# Nanobody designs against ribosomal protein bS6

The target is small ribosomal subunit protein bS6 from Bacillota: MKIEYETMFILNPEQDQEADEGILNSLKSLIEKLEGEVGEVEDWGVRRLAYEINKIKEGHYFLLKFKSGPRVIPELEHFFRVNDGVLRYLVTREKG

The starting nanobody, numbered sequentially along its chain, is: EVQLVESGGGLVQAGGSLRLSCVASGIDINSYRNAWYRQPPGNERDWVATIYDGKAYYADSVKGRFTVSRDNAKNTLYLQMNSLEPEDTATYYCWDAKNKIWGQGTLVTVSS

Modelled complex:
């Protein structure tokens, strides 16, 4: 049985198209490799951060909904932590 | 010369409609992500809508009322704004993410 999750993540708005798409594609591949189902990736545009991160005052916000087992979550969080293009992330379980 | 030029702003009564246009020169507006932002008087610029790969996404405050689209042949991005409210009053800017270019803005004023 797969659980419904969503992840909000914020990318460096100064990086180029290839960096953005590289992260998005790697994220989808990670979820699919662990037998998850990738839903829609929503692009919420560039917005101001509540407080700056490494002198960056804005971030490019995305939301991804996916269904998976819980083993995807540690891998997803590791991916976000090691990718310099990711400024912040949050992974949550959708309420049933 | 590379630029984005918005047009179609103006004064409109609450409940009315406007269609904004953003014509690109010197770049291909249809190659990546395009977006509309707005800056209400005395406030920071807020995201309104994004279009990419045949899909469109909207801020909660405009969902169901605004529609973003683009015309590849005319190198133009559009924002159809319906059921306008006074809180929609702002300068509207188009944005091209690939080239990181803003337009100059077009003012929309919605009166009660």
């Amino acid at each position: 049985m797969k659980i419904e999750y969503e992840t909000m993540f914020i990318l460096n708005p100064e990086q180029d198209q290839e960096a953005d798409e590289g992260i998005l594609n790697s994220l989808k591949s990670l979820i699919e490799k662990l037998e998850g189902e990738v839903g829609e990736v929503e692009d919420w545009g560039v917005r101001r951060l509540a407080y700056e991160i490494n002198k960056i005052k804005e971030g490019h916000y995305f939301l991804l909904k996916f269904k998976s087992g819980p083993r995807v979550i540690p891998e997803l969080e590791h991916f976000f932590r090691v990718n310099d293009g990711v400024l912040r992330y949050l992974v949550t379980r959708e309420k049933g | 010369e590379v630029q984005l030029v918005e047009s179609g702003g103006g004064l409109v009564q609450a409940g009315g409609s406007l269609r904004l246009s953003c014509v690109a020169s010197g770049i291909d507006i249809n190659s990546y992500r395009n977006a509309w932002y707005r800056q209400p008087p005395g406030n920071e610029r807020d995201w309104v809508a994004t279009i990419y790969d045949g899909k469109a996404y909207y801020a909660d405050s405009v969902k169901g009322r605004f529609t973003v689209s683009r015309d590849n042949a005319k190198n133009t991005l559009y924002l159809q704004m319906n059921s306008l409210e006074p809180e929609d009053t702002a300068t509207y800017y188009c944005w091209d993410a690939k080239n990181k270019i803003w337009g100059q803005g077009t003012l929309v004023t919605v009166s009660s």

All structures and binding effects described here are computed, and none has been measured.

## p.Tyr57Trp

Binder Tyr57, in CDR2, lies against target Glu40, Glu42 and Asp43 and hydrogen-bonds to Glu40 and the Val41 backbone. Tryptophan brings a predicted gain and is kept. It rests on target Glu42 and Asp43 without those hydrogen bonds, suggesting that a broad ring covering this strand matters more than the hydroxyl.

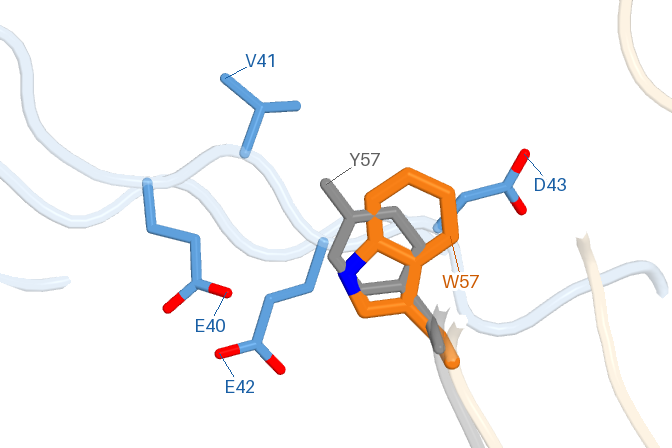
p.Tyr57Trp beside target Glu40 to Asp43, with the old side chain gray, the new one orange and target residues blue. Here and below, any dashes link polar atoms that lie close in one sampled model; the description keeps to bonds found in a majority of the models.

## p.Tyr32His/p.Arg33Tyr

In CDR1, Tyr32 touches target Gln17 and hydrogen-bonds to Glu21, while Arg33 forms salt bridges with target Glu21 and Asp43 and contacts Phe62. The mutant ranks far worse than the best design so far. No reliable pose emerges. Removing a positive charge between acidic residues is a plausible cause, though neither change is tested alone.

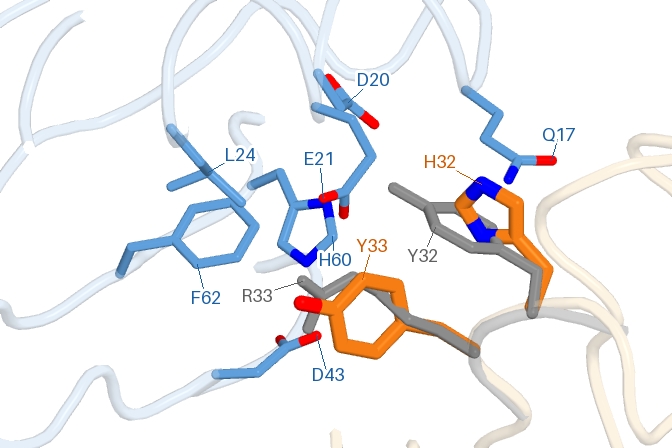
p.Tyr32His/p.Arg33Tyr overlaid on the earlier pose, near target Gln17, Glu21, Asp43 and Phe62.

## p.Ser31Glu/p.Tyr52Ser

Ser31 in CDR1 has no lasting target contact, and Tyr52 in CDR2 only grazes target Glu21. The result is a large predicted loss. The model cannot place the binder with confidence, and such sparse original contacts do not explain why. Added negative charge near an acidic surface or the missing ring could contribute.

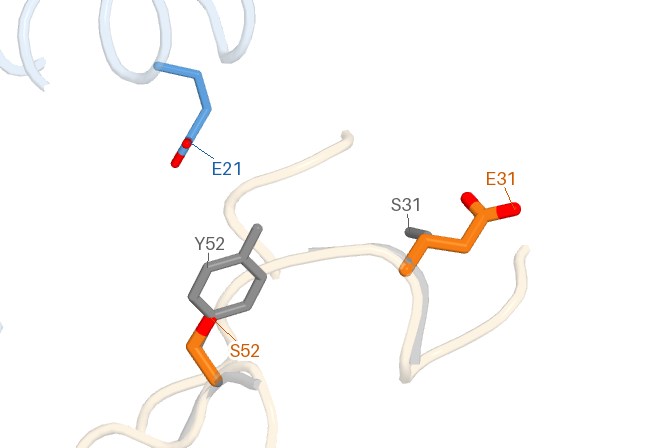
p.Ser31Glu/p.Tyr52Ser overlaid on the earlier pose, with target Glu21.

## p.Ser31Lys/p.Tyr32Ser

This mutant replaces the unengaged Ser31 along with Tyr32, which leans on the target helix at Gln17 and Glu21. Computed binding goes up, and both changes carry forward.

Ser32 scarcely reaches the target, but the backbones of binder Lys31 and Arg33 now hydrogen-bond to target Gln17, and binder Tyr52 packs against and hydrogen-bonds to Glu21. Binder Arg33 loses its packing on target Asp43, and Lys100 its bond to the Gln15 backbone. A smaller residue 32 may let the loops settle against the helix, although the lysine's charge could also help.

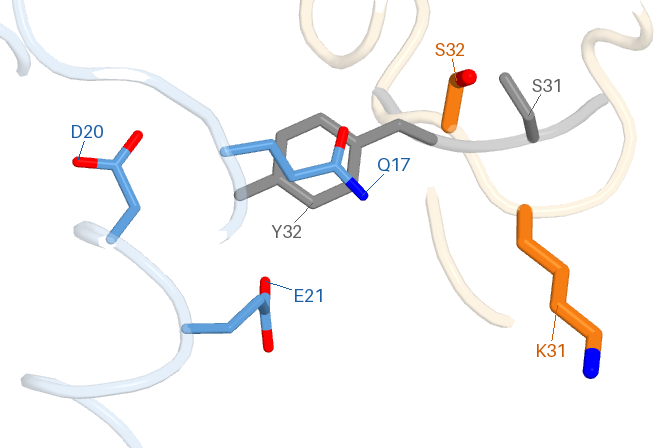
p.Ser31Lys/p.Tyr32Ser with target Gln17, Asp20 and Glu21.

## p.Lys55Thr

Lys55 in CDR2 forms a salt bridge with target Glu40. Threonine is predicted to be harmful, so lysine stays. The short, neutral side chain makes no persistent contact, and the lost charge pair probably accounts for the drop.

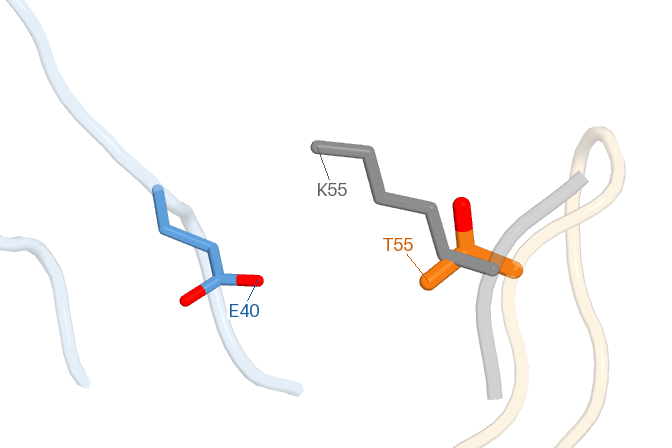
p.Lys55Thr with target Glu40.

## p.Tyr52Arg

Binder Tyr52 now meets target Glu21 through both packing and a hydrogen bond. With arginine, computed binding goes down sharply. No dependable pose remains. Although arginine can pair with glutamate, this site seems to need the ring's shape, and another positive charge may compete with binder Arg33 for the same partner.

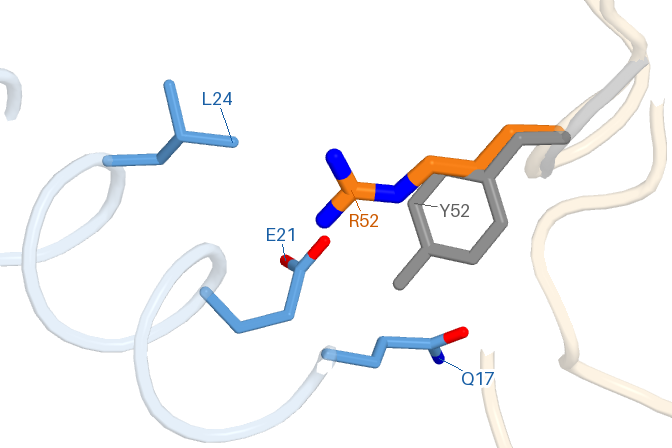
p.Tyr52Arg overlaid on the earlier pose, with target Gln17, Glu21 and Leu24.

## p.Tyr52Phe/p.Trp57Thr

Both CDR2 rings change: Tyr52, bonded to target Glu21, and Trp57, lying along target Val41 to Asp43. The pair is computed to be strongly unfavorable. The binder's placement becomes uncertain, perhaps because its hold on the helix and the strand weakens at once.

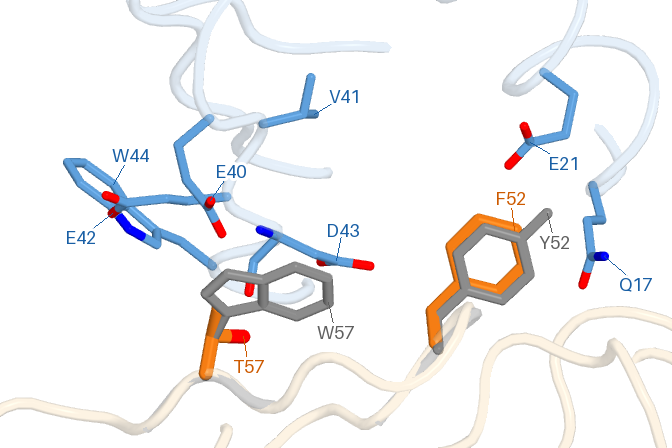
p.Tyr52Phe/p.Trp57Thr overlaid on the earlier pose, with target Gln17, Glu21 and Glu40 to Trp44.

## p.Trp57His/p.Ala97Tyr

Trp57 covers target Val41 to Asp43, whereas Ala97 in CDR3 just brushes target Gln17. This mutant ranks worse and is set aside.

His57 contacts target Glu40 and Glu42, hydrogen-bonding to the former, and Tyr97 reaches target His60. Binder Tyr52 and Lys98 lose their hydrogen bonds to target Glu21 and Gln17, respectively, and binder Lys100 switches backbone partners. The new contacts apparently fail to repay reduced strand coverage and a looser hold on the helix, but either change could be responsible.

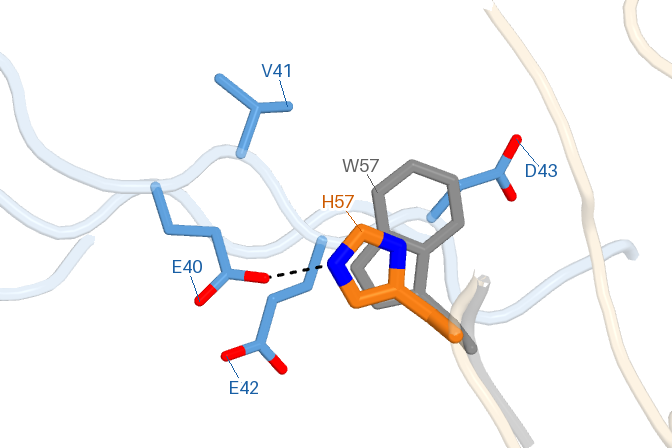
p.Trp57His with target Glu40 to Asp43.

## p.Ser32Thr/p.Tyr52Phe

Binder Ser32 lightly touches target Gln17, and Tyr52 offers its hydroxyl to target Glu21. Changing both gives a predicted loss. Thr32 remains marginal, while Phe52 keeps the packing but cannot hydrogen-bond. Binder Arg33 regains packing on target Asp43, and Lys98 loses its backbone bond to Gln17. The missing hydroxyl is a reasonable suspect, though threonine may share the cost.

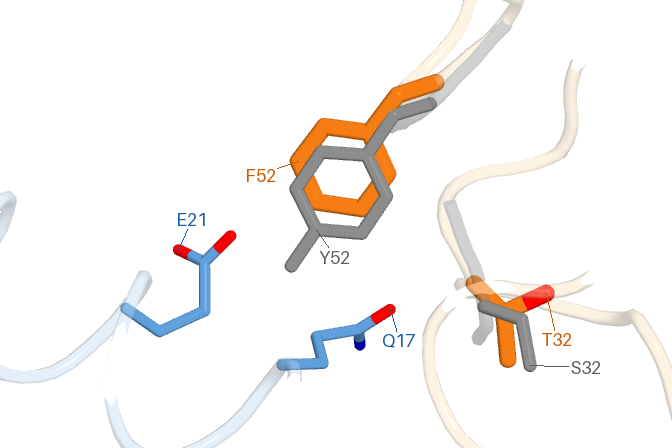
p.Ser32Thr/p.Tyr52Phe with target Gln17 and Glu21.

## p.Ala97Gln

Binder Ala97 makes only glancing contact with target Gln17. Glutamine is predicted to be helpful and joins the best design so far. It packs on target Gln17, as binder Lys98 ceases to, and hydrogen-bonds to target Asp20; binder Arg33 also packs on target Asp43 again. A longer, neutral hydrogen-bond donor seems well matched to this polar helix face.

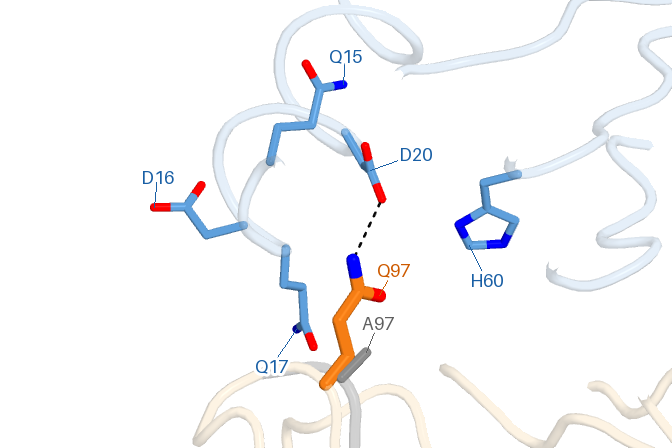
p.Ala97Gln with target Gln15 to Gln17, Asp20 and His60.

## p.Trp57Thr

In the current design, Trp57 rests on target Glu42 and Asp43 and hydrogen-bonds to the Val41 backbone. Threonine is computed to be unfavorable. It still touches target Glu42 and finds a hydrogen bond to the Asp43 backbone, but probably covers too little of the strand to replace tryptophan.

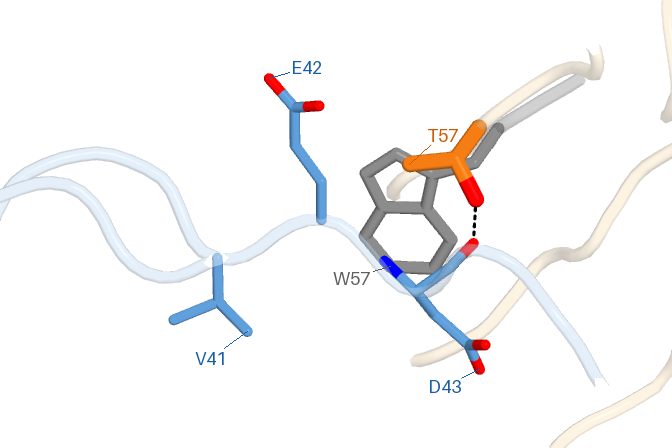
p.Trp57Thr with target Val41, Glu42 and Asp43.

## p.Arg33Ser/p.Trp57Arg

Binder Arg33 bridges target Glu21 and Asp43, touches Phe62 and bonds to Gln17 through its backbone; Trp57 lies on target Glu42 and Asp43. A large predicted loss follows. There is no trustworthy pose to inspect. Serine cannot span helix and strand, and an arginine at 57 apparently does not compensate, possibly adding a cost of its own.

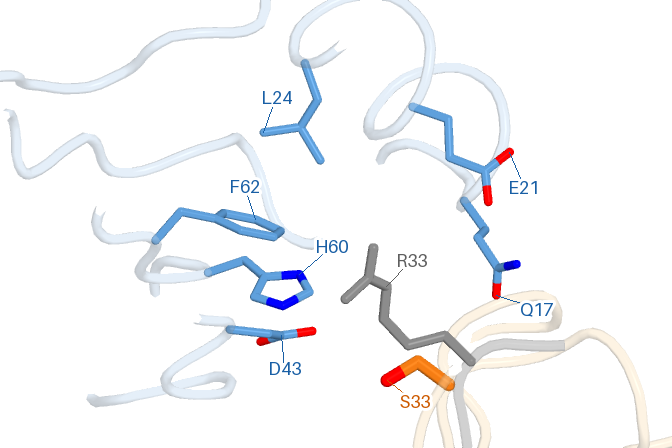
p.Arg33Ser with target Gln17, Glu21, Asp43 and Phe62.

## p.Thr50Pro/p.Tyr52Lys

In CDR2, Thr50 sits against target Asp43 and Tyr52 against target Glu21. Together the changes are predicted to be very harmful. The complex has no well-defined arrangement. Proline may distort the binder's backbone, and lysine may fit position 52 as poorly as arginine did.

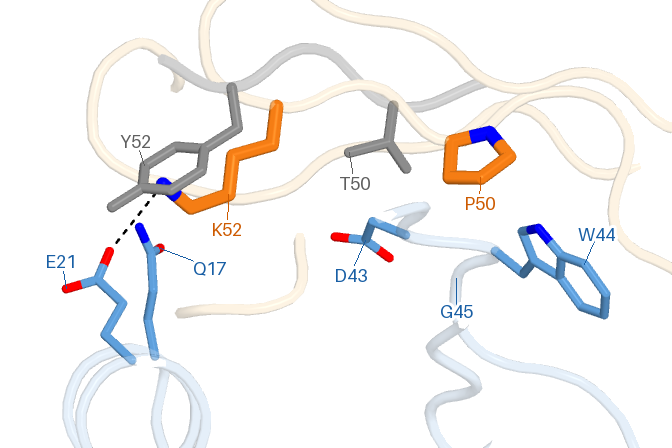
p.Thr50Pro/p.Tyr52Lys with target Gln17, Glu21 and Asp43 to Gly45.

## p.Lys31Gly/p.Trp57Arg

Binder Lys31 bonds to target Gln17 through its backbone, while Trp57 engages target Val41 to Asp43. Computed binding falls steeply.

Yet Gly31 keeps the backbone bond, and Arg57 packs on target Glu42 to Trp44 and forms a salt bridge with Glu42. These contacts do not explain the result. Greater loop flexibility or the loss of the rigid ring might outweigh an exposed charge pair.

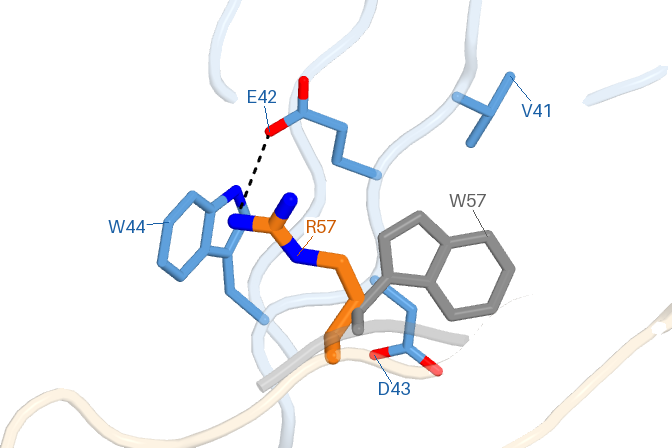
p.Trp57Arg with target Val41 to Trp44.

## p.Arg33Tyr/p.Tyr52Arg

This mutant swaps the side chains of binder Arg33, paired with target Glu21 and Asp43, and Tyr52, packed on Glu21. It ranks far below the best design so far. No convincing pose is found, as with p.Tyr52Arg alone. Net charge is unchanged, so the placement of charge and ring appears to be what counts.

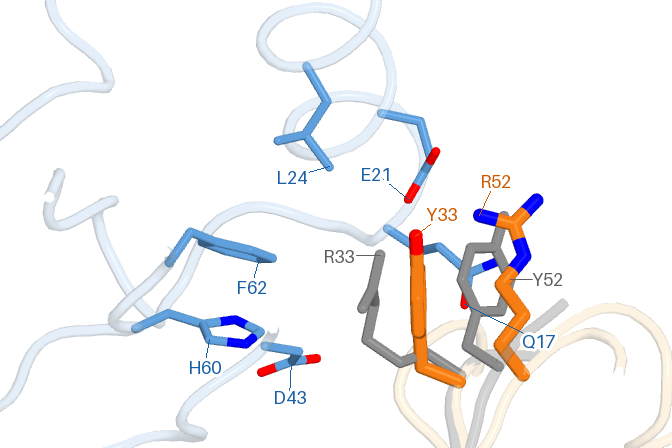
p.Arg33Tyr/p.Tyr52Arg overlaid on the earlier pose, with target Gln17, Glu21, Asp43 and Phe62.

## p.Asn34Leu/p.Lys98Gln

Asn34 in CDR1 has no stable target contact, and Lys98 in CDR3 bonds to target Gln17 only through its backbone. The pair yields a predicted gain and is retained. Gln98 keeps that bond and adds packing and side-chain hydrogen bonding to target Gln17. This pairing of amides may explain the gain, though Leu34, still away from the target, could help indirectly.

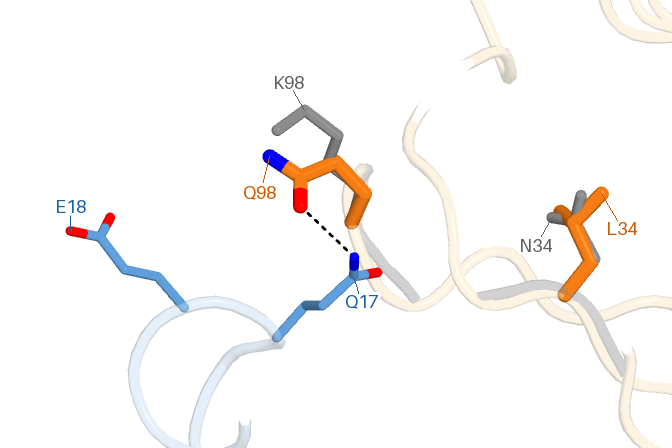
p.Asn34Leu/p.Lys98Gln with target Gln17 and Glu18.

## The resulting design

The best design overall carries p.Ser31Lys/p.Tyr32Ser/p.Asn34Leu/p.Tyr57Trp/p.Ala97Gln/p.Lys98Gln. It ranks far better than the start, and its predicted interface is confident.

Its sequence is: EVQLVESGGGLVQAGGSLRLSCVASGIDINKSRLAWYRQPPGNERDWVATIYDGKAWYADSVKGRFTVSRDNAKNTLYLQMNSLEPEDTATYYCWDQQNKIWGQGTLVTVSS

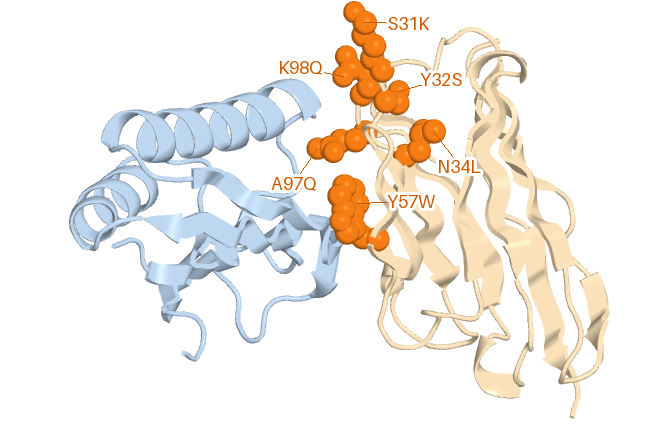
The whole final complex, with the target pale blue, the binder pale orange and side chains that differ from the start as orange spheres.

## What the predictions favor

On the target helix, the predictions favor neutral hydrogen-bonding partners. Binder Gln97 reaches target Asp20, while Gln98 and the backbones of residues 31 and 33 gather around target Gln17. A small residue at binder position 32 suits this arrangement.

Around target Glu21 and Asp43, they favor arginine at binder position 33, bridging both acids, and tyrosine at 52, packed on Glu21. Every mutant replacing either fares worse, although only position 52 is changed alone. On the strand, tryptophan at 57 is preferred over tyrosine or threonine for covering target Glu42 and Asp43. Lysine at 55 is preferred over threonine, though its salt bridge is absent from the final model.

The framework supplies further contacts that no mutant tests: binder Tyr37 with target Val46, Trp47 with target Asp43 to Gly45, and salt bridges from binder Glu44 and Arg45 to target Arg48 and Glu58, respectively.

The predictions argue against shrinking residue 57 or trading either CDR2 ring for a positive charge. Acidic as this surface is, they favor charges at particular positions, with aromatic packing beside them.